Scientist: The target is bacterial 4-carboxymuconolactone decarboxylase: MDRIEAGRQVLRELMGEAFLEARDATRNDFNAAVQDYADDVCFGTVWSRPGIDRKTRSILNIAMLTALGRPNQLRSHIEGAINNGCTKDELREILLHTAVYAGLPAAVDAFRVAEEILRKKEML

The starting binder is a nanobody, numbered sequentially along its chain: QVQLVESGGGVVQAGGSLRLSCAASGSLSNVIAMAWYRQAPGNVRRLVAAINMRDGSLNYEDSVRGRFTISRDNAENTVSLQMNSLKPEDTAIYYCNVILEDDDTGRAKSSWGQGTQVTVSS

Structure prediction before any mutation:
Amino acid sequence: MDRIEAGRQVLRELMGEAFLEARDATRNDFNAAVQDYADDVCFGTVWSRPGIDRKTRSILNIAMLTALGRPNQLRSHIEGAINNGCTKDELREILLHTAVYAGLPAAVDAFRVAEEILRKKEML
Amino acid sequence: QVQLVESGGGVVQAGGSLRLSCAASGSLSNVIAMAWYRQAPGNVRRLVAAINMRDGSLNYEDSVRGRFTISRDNAENTVSLQMNSLKPEDTAIYYCNVILEDDDTGRAKSSWGQGTQVTVSS
């Protein structure tokens, strides 16, 4: 399995088949390179390493995306974390820890994103 | 809650043409894309062509580019695939696909048709 196909398999397991179907259907010659980069390097190389598990990688991404102010990607990775076993209580602790180092405004924004997802999943 | 019905499949000689049609019904709010996929025996289902419903842009698998044309008909609830210069390797079950976005979560949802057989004889 080449790296792009391995990366797509990681994405499928994190985000589900419909996520990939939507990405494929909206692929164009402008965005193809960034989709390939994500599949090849991010998911096919780094996420495919066994050194830490996928839940841990999702926790790292939640913290970083909160700090960077990336709500669309944050939403995706909160969804992925919950699908891979992150509980509501764990998510609260992750965001509180992030607040200490990334600042309160970023953390409040991230809590709002998390609440949207938790509410939709009937966990809140 | 979305239902899709494909039509237009059949048997055709290499070099021939077919036009597939897909009628969509039900709750069609927040449509991200409409697409055609195909699945040959023993293989995974793969994207053939798609319309991005938000900006109208078209996406084609490399092997069909220039031969197939995806389009929306006047009803906006129908997507068609004009297939020209057909080759035996185009033989597959063709599936219509509609992708919707949940406004609250942004999560994609996929609906599929039952499929229509296309057979290209050499």

All structures and binding outcomes here are computed predictions, not measurements.

The first mutant has I99V, D104Y and K109V in CDR3. I99 rests on target E21 and A22, D104 forms a salt bridge with target K120, and K109 grazes target A18. Does predicted binding go down?

Colleague: Yes, it goes down, and the mutant cannot be placed reliably on the target. A shorter side chain at 99 or the loss of the charge pair could be responsible. The starting design remains the parent.

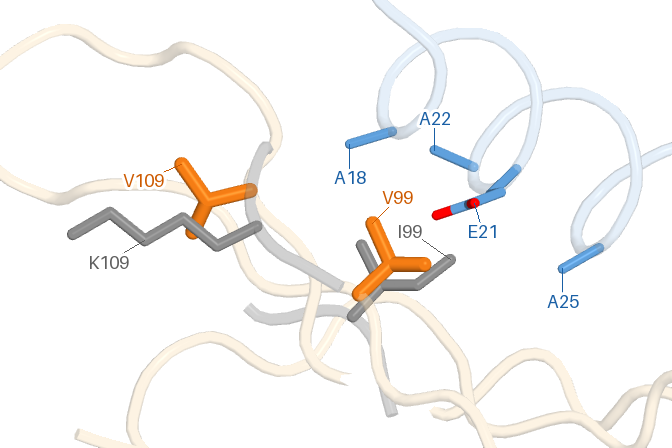
I99V and K109V near target A18, E21 and A22, with old side chains gray, new ones orange and target residues blue. In every panel, a dashed line is a polar contact in that particular model; some don't hold up in repeat predictions, and the text doesn't count them.

Scientist: Next come I32L, I99V, D102Y and S110T. I32 and D102 lightly touch target T26 and K120, respectively, while S110 hydrogen-bonds to target E21, which I99 also contacts. Might this mutant bind more poorly?

Colleague: Yes, poorer binding is expected, with no dependable pose. I99V is common to both mutants so far, but neither isolates it.

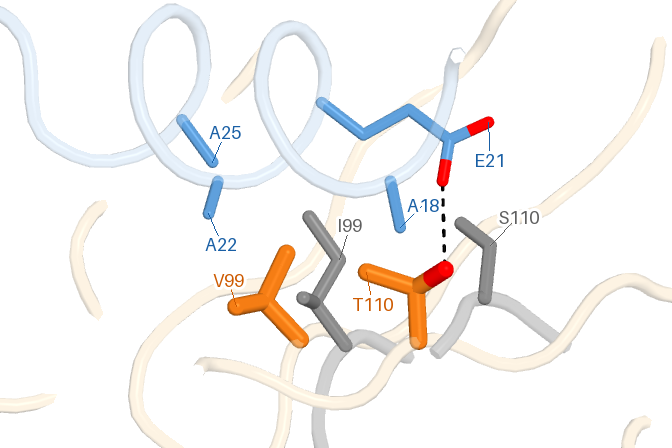
I99V and S110T near target A18, E21 and A22.

Scientist: I99G, D104E and A108L alter the contacts with target E21 and A22, K120, and A18, respectively. Do they sacrifice binding strength?

Colleague: Yes, predicted strength falls, and the placement is uncertain. Glycine removes the side chain at 99 and leucine may crowd target A18, though their effects cannot be separated.

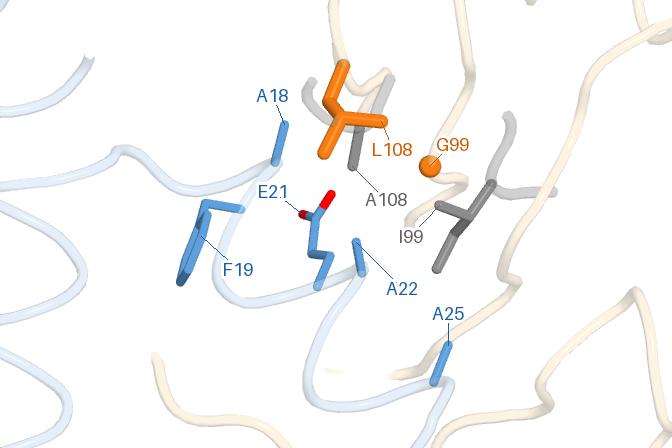
A108L and I99G near target A18, F19, E21 and A22.

Scientist: Take N59Q, I99N, T105I and R107E. N59 hydrogen-bonds to the backbone of target D24, I99 meets target E21 and A22, T105 touches target K120, and R107 pairs with target E79. Would the grip tighten or loosen?

Colleague: It is predicted to loosen, leaving no clear pose. Plausible causes include making 99 polar and putting a negative charge opposite target E79.

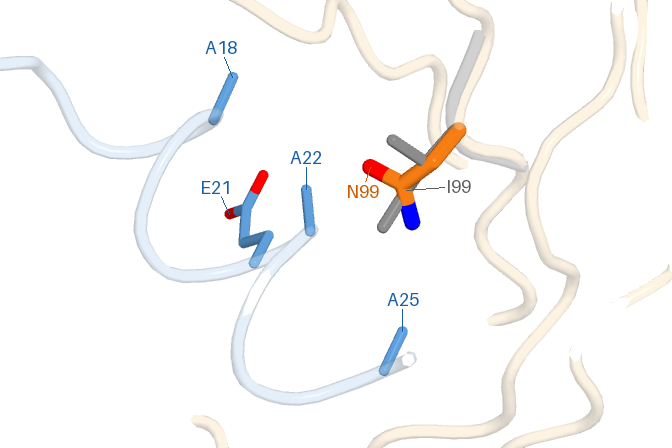
I99N, laid onto the parent's pose, near target E21 and A22.

Scientist: Binder G106 has no steady contact. Could G106Y cost some grip?

Colleague: No, the modelled grip stays about as before. Tyrosine lies against target R75, but that added contact brings no clear benefit, so the parent is kept.

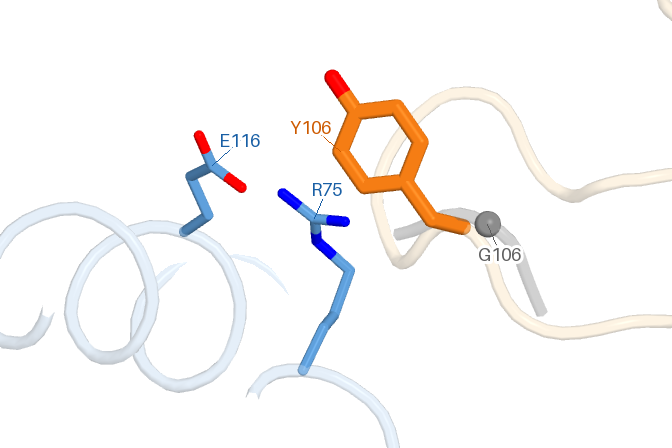
G106Y near target R75 and E116.

Scientist: Tell me whether I99L alone, at the contact with target E21 and A22, gains or loses affinity.

Colleague: It loses predicted affinity and has no trustworthy pose. Leucine matches isoleucine in size but branches farther from the backbone, which suggests that shape matters against this target helix.

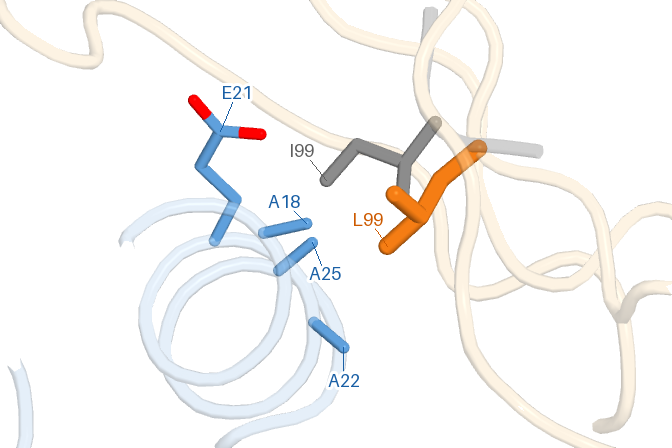
I99L near target A18, E21, A22 and A25.

Scientist: Now G106Y comes with R107M and A108P. G106 has no regular partner, R107 has its salt bridge to target E79, and A108 sits on target A18. Does predicted binding drop?

Colleague: No, it rises, and this becomes the parent. Y106 meets target R75, M107 lies along target R75, S76 and E79, and P108 covers target A18, F19 and A22. Broader packing, and perhaps a loop stiffened by proline, seem to outweigh the lost salt bridge. Since G106Y alone changes little, the gain probably needs at least one of the other swaps.

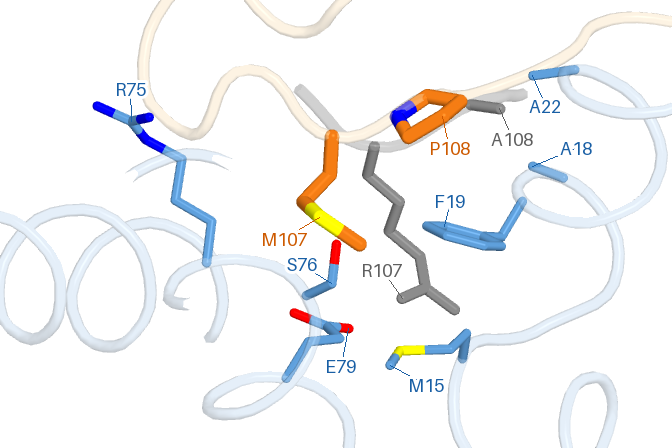
R107M and A108P near target A18, F19, A22, R75, S76 and E79.

Scientist: Next are D102N, T105I, Y106K and S110P. In this parent, D102 pairs with target K120, T105 contacts target R75, I117 and K120, Y106 leans on target R75, and S110 bonds to target E21. Should we expect poorer binding?

Colleague: Yes, far poorer binding is expected, with no settled pose. The swaps remove a charge and hydrogen-bonding groups, and lysine may repel target R75. Any of these could contribute.

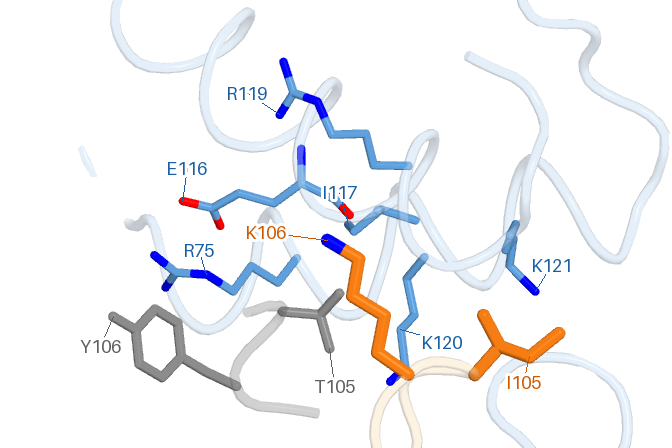
T105I and Y106K, laid onto the parent's pose, near target R75, I117 and K120.

Scientist: A50 in CDR2 sits against target A25. Does A50V sacrifice binding strength?

Colleague: Yes, a great deal of predicted strength is lost, and no reliable pose emerges. Two alanines can approach very closely, so there is probably no room for valine's extra methyl groups.

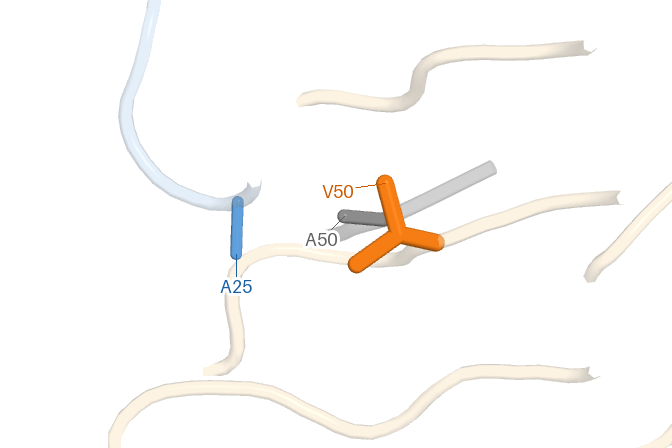
A50V beside target A25.

Scientist: Consider L58T, E101Q, D104V and K109R. L58 and E101 lack steady contacts, D104 now just brushes target E116, and K109 lies near the similarly charged target K120. Would the grip tighten or loosen?

Colleague: It is predicted to tighten, and all four swaps carry forward. V104 rests against target E116 and K120 and makes a backbone hydrogen bond to target R75. T58 and Q101 have no steady partners, and R109 grazes target A18. Binder T105 gains a hydrogen bond to target E79 and Y106 reaches target N72, while T105 leaves target K120 and M107 leaves target R75. Less repulsion between like charges may help the loop settle, but no single swap can take the credit.

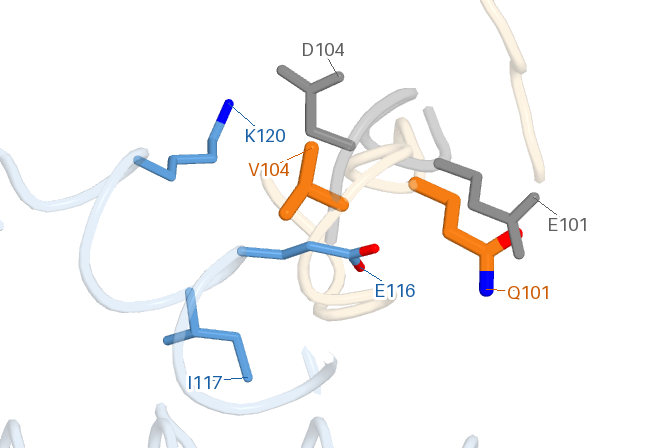
D104V and E101Q, with target E116, I117 and K120.

Scientist: D102R, P108I and R109L change the salt bridge to target K120, the packing against target A18, F19 and A22, and the light touch on A18. Could they cost some grip?

Colleague: Yes, the computed grip loosens sharply, and the pose is unresolved. Arginine may repel target K120, and isoleucine lacks the ring that may hold the loop in shape.

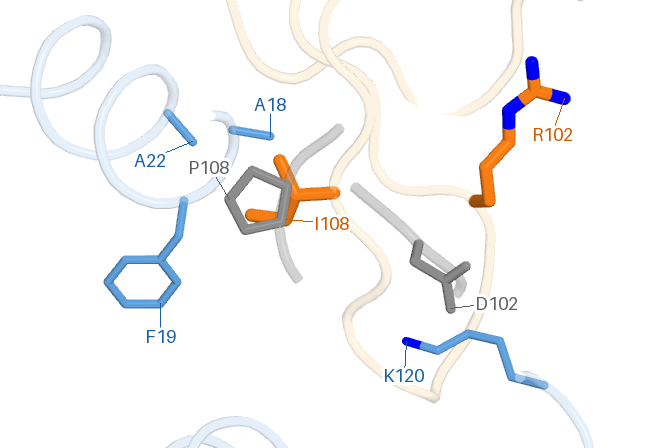
P108I and D102R near target A18, F19, A22 and K120.

Scientist: N52 in CDR2 only skims target T26. Tell me whether N52D gains or loses affinity.

Colleague: Neither; predicted affinity is about unchanged, and the parent stays. D52 sits more fully against target T26, while binder M107 loses contact with target F19. The two changes may offset each other.

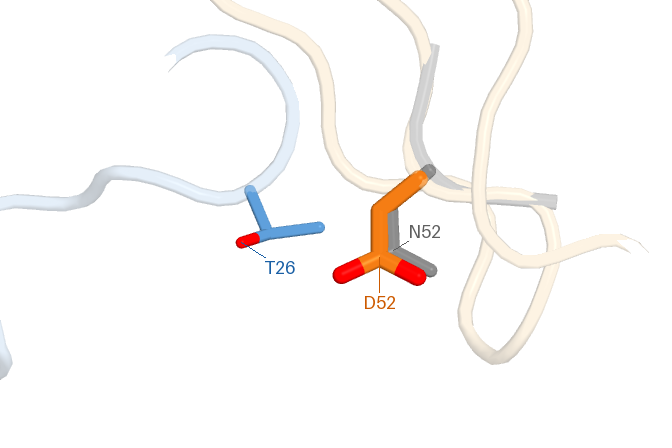
N52D beside target T26.

Scientist: Next are I32V, T105V and R109S. I32 and R109 brush target T26 and A18, respectively, while T105 hydrogen-bonds to target E79 and touches target I117. Does predicted binding go down?

Colleague: Yes, a long way, with no credible placement. Valine has threonine's shape without its hydroxyl, so losing the bond to target E79 is a reasonable suspect, although the other swaps may contribute.

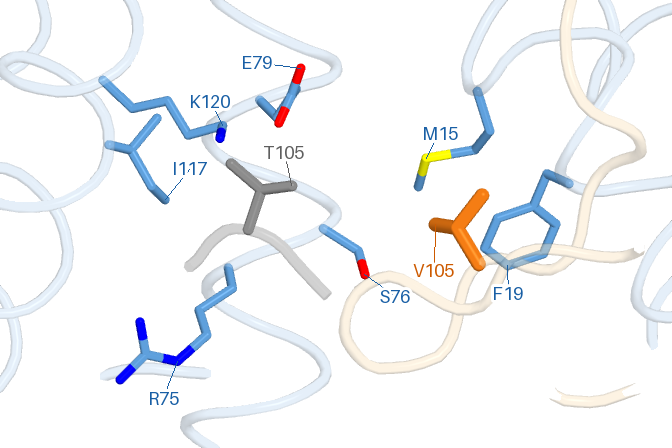
T105V, laid onto the parent's pose, near target S76, E79 and I117.

Scientist: What about V104S, P108S and S110K? V104 lies against target E116 and K120, P108 covers target A18, F19 and A22, and S110 bonds to target E21. Might binding be poorer?

Colleague: Yes, much poorer binding is expected, and the pose is uncertain. The serines probably give up nonpolar packing, and lysine may be too long to replace S110, despite a charge that complements target E21.

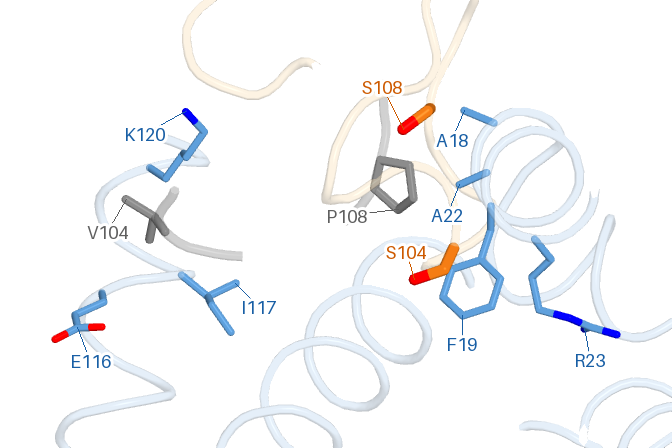
V104S and P108S, laid onto the parent's pose, near target A18, F19, E116 and K120.

Scientist: Binder D103 has no steady target contact. Does D103E sacrifice binding strength?

Colleague: No, predicted strength improves, making this the parent. E103 itself only grazes target R75. However, binder T105 gains backbone hydrogen bonds with target S76 and touches target K120 again, while M107 loses target F19. The benefit may be indirect, through the way the loop sits.

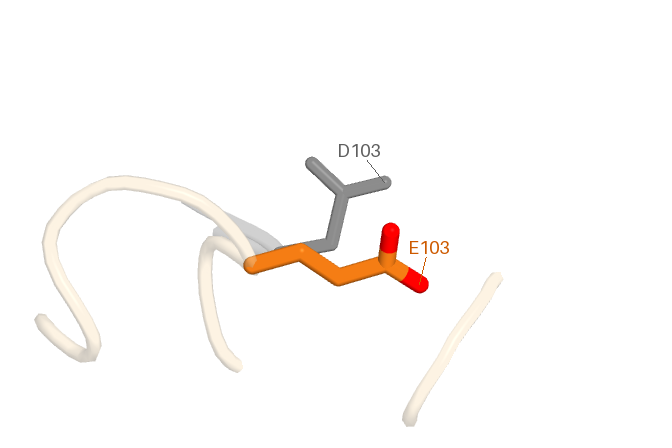
D103E, with no target residue close enough to be drawn.

Scientist: Binder L100 also lacks a steady contact. Would L100K tighten or loosen the grip?

Colleague: Neither, going by the prediction, so the parent stays. K100 finds no partner, which may be why it is tolerated. Binder T105 loses its contact with target K120 and Y106 its backbone hydrogen bond to target S76, without evident cost.

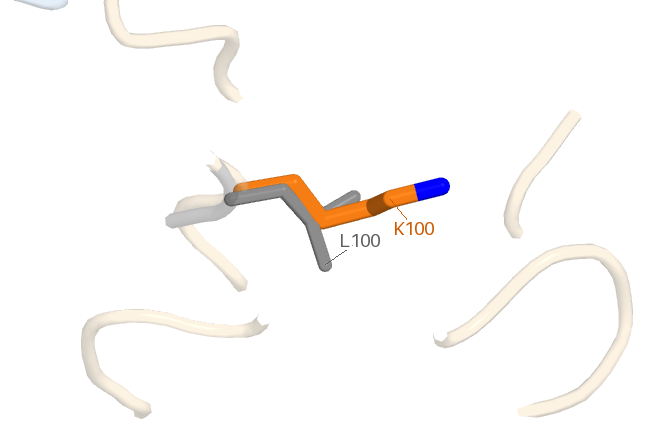
L100K, with no target residue near enough to show.

Scientist: A50T, N59R, I99L and S110T change residues that meet target A25, D24, E21 with A22, and E21, respectively. Could they cost some grip?

Colleague: Yes, the modelled grip loosens greatly, with no dependable pose. I99L is unfavorable alone in the starting design, and threonine at 50 may crowd target A25 as valine seems to.

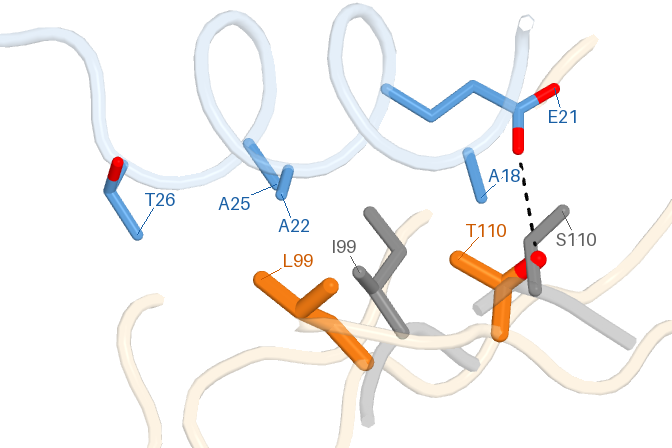
I99L and S110T near target A18, E21, A22 and A25.

Scientist: Take L100K, Q101R and Y106R. L100 and Q101 have no steady partners, while Y106 lies against target N72 and R75 and has a backbone hydrogen bond to target S76. Does this mutant gain or lose affinity?

Colleague: It loses a great deal of predicted affinity. None of the new residues holds a steady contact, binder V104 leaves target I117, and T105 loses its backbone bonds to target S76. L100K alone is tolerated, which points to the arginines or the accumulated positive charge, perhaps repelled by target R75.

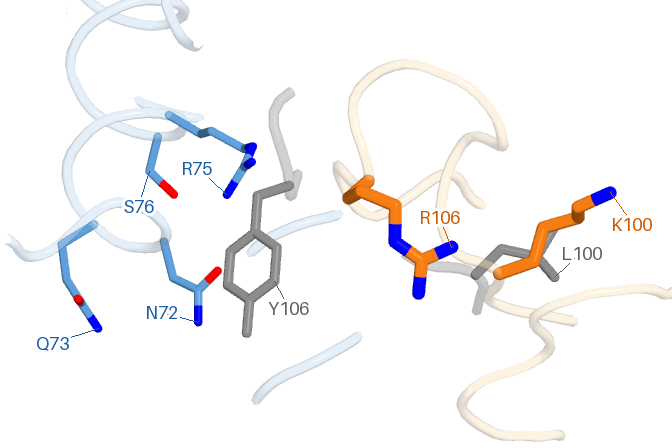
Y106R and L100K, with target N72, Q73, R75 and S76.

Scientist: Which design is best overall?

Colleague: The one carrying L58T, E101Q, D103E, D104V, G106Y, R107M, A108P and K109R. It is predicted to bind far better than the start, with moderate confidence in its interface. Its sequence is: QVQLVESGGGVVQAGGSLRLSCAASGSLSNVIAMAWYRQAPGNVRRLVAAINMRDGSTNYEDSVRGRFTISRDNAENTVSLQMNSLKPEDTAIYYCNVILQDEVTYMPRSSWGQGTQVTVSS

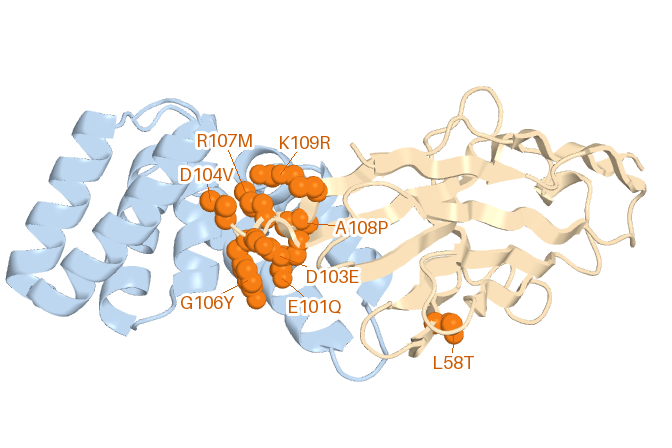
The final complex, with the target pale blue, the binder pale orange and side chains that differ from the start as orange spheres.

Scientist: So what does this target want from a binder?

Colleague: Along the target helix from A18 to T26, the predictions favor a close fit from the binder: a small alanine at 50, isoleucine at 99 and proline at 108. Binder N59 and S110 supply hydrogen bonds to target D24 and E21, where framework L47 and W112 also rest.

Against target N72 to E79 and E116 to K120, they favor a CDR3 with nonpolar V104 and M107, a hydroxyl at T105 and aromatic Y106, with glutamate preferred to aspartate at 103. Binder D102 and R109 provide opposite charges for target K120 and E79. Many of these preferences come from combined swaps, so they are less certain than those at 50, 99 and 103.

The predictions argue against extra bulk at 50 or a different shape at 99. More tentatively, they favor keeping positive charge away from 102 and 106, and leaving T105, P108 and S110 in place.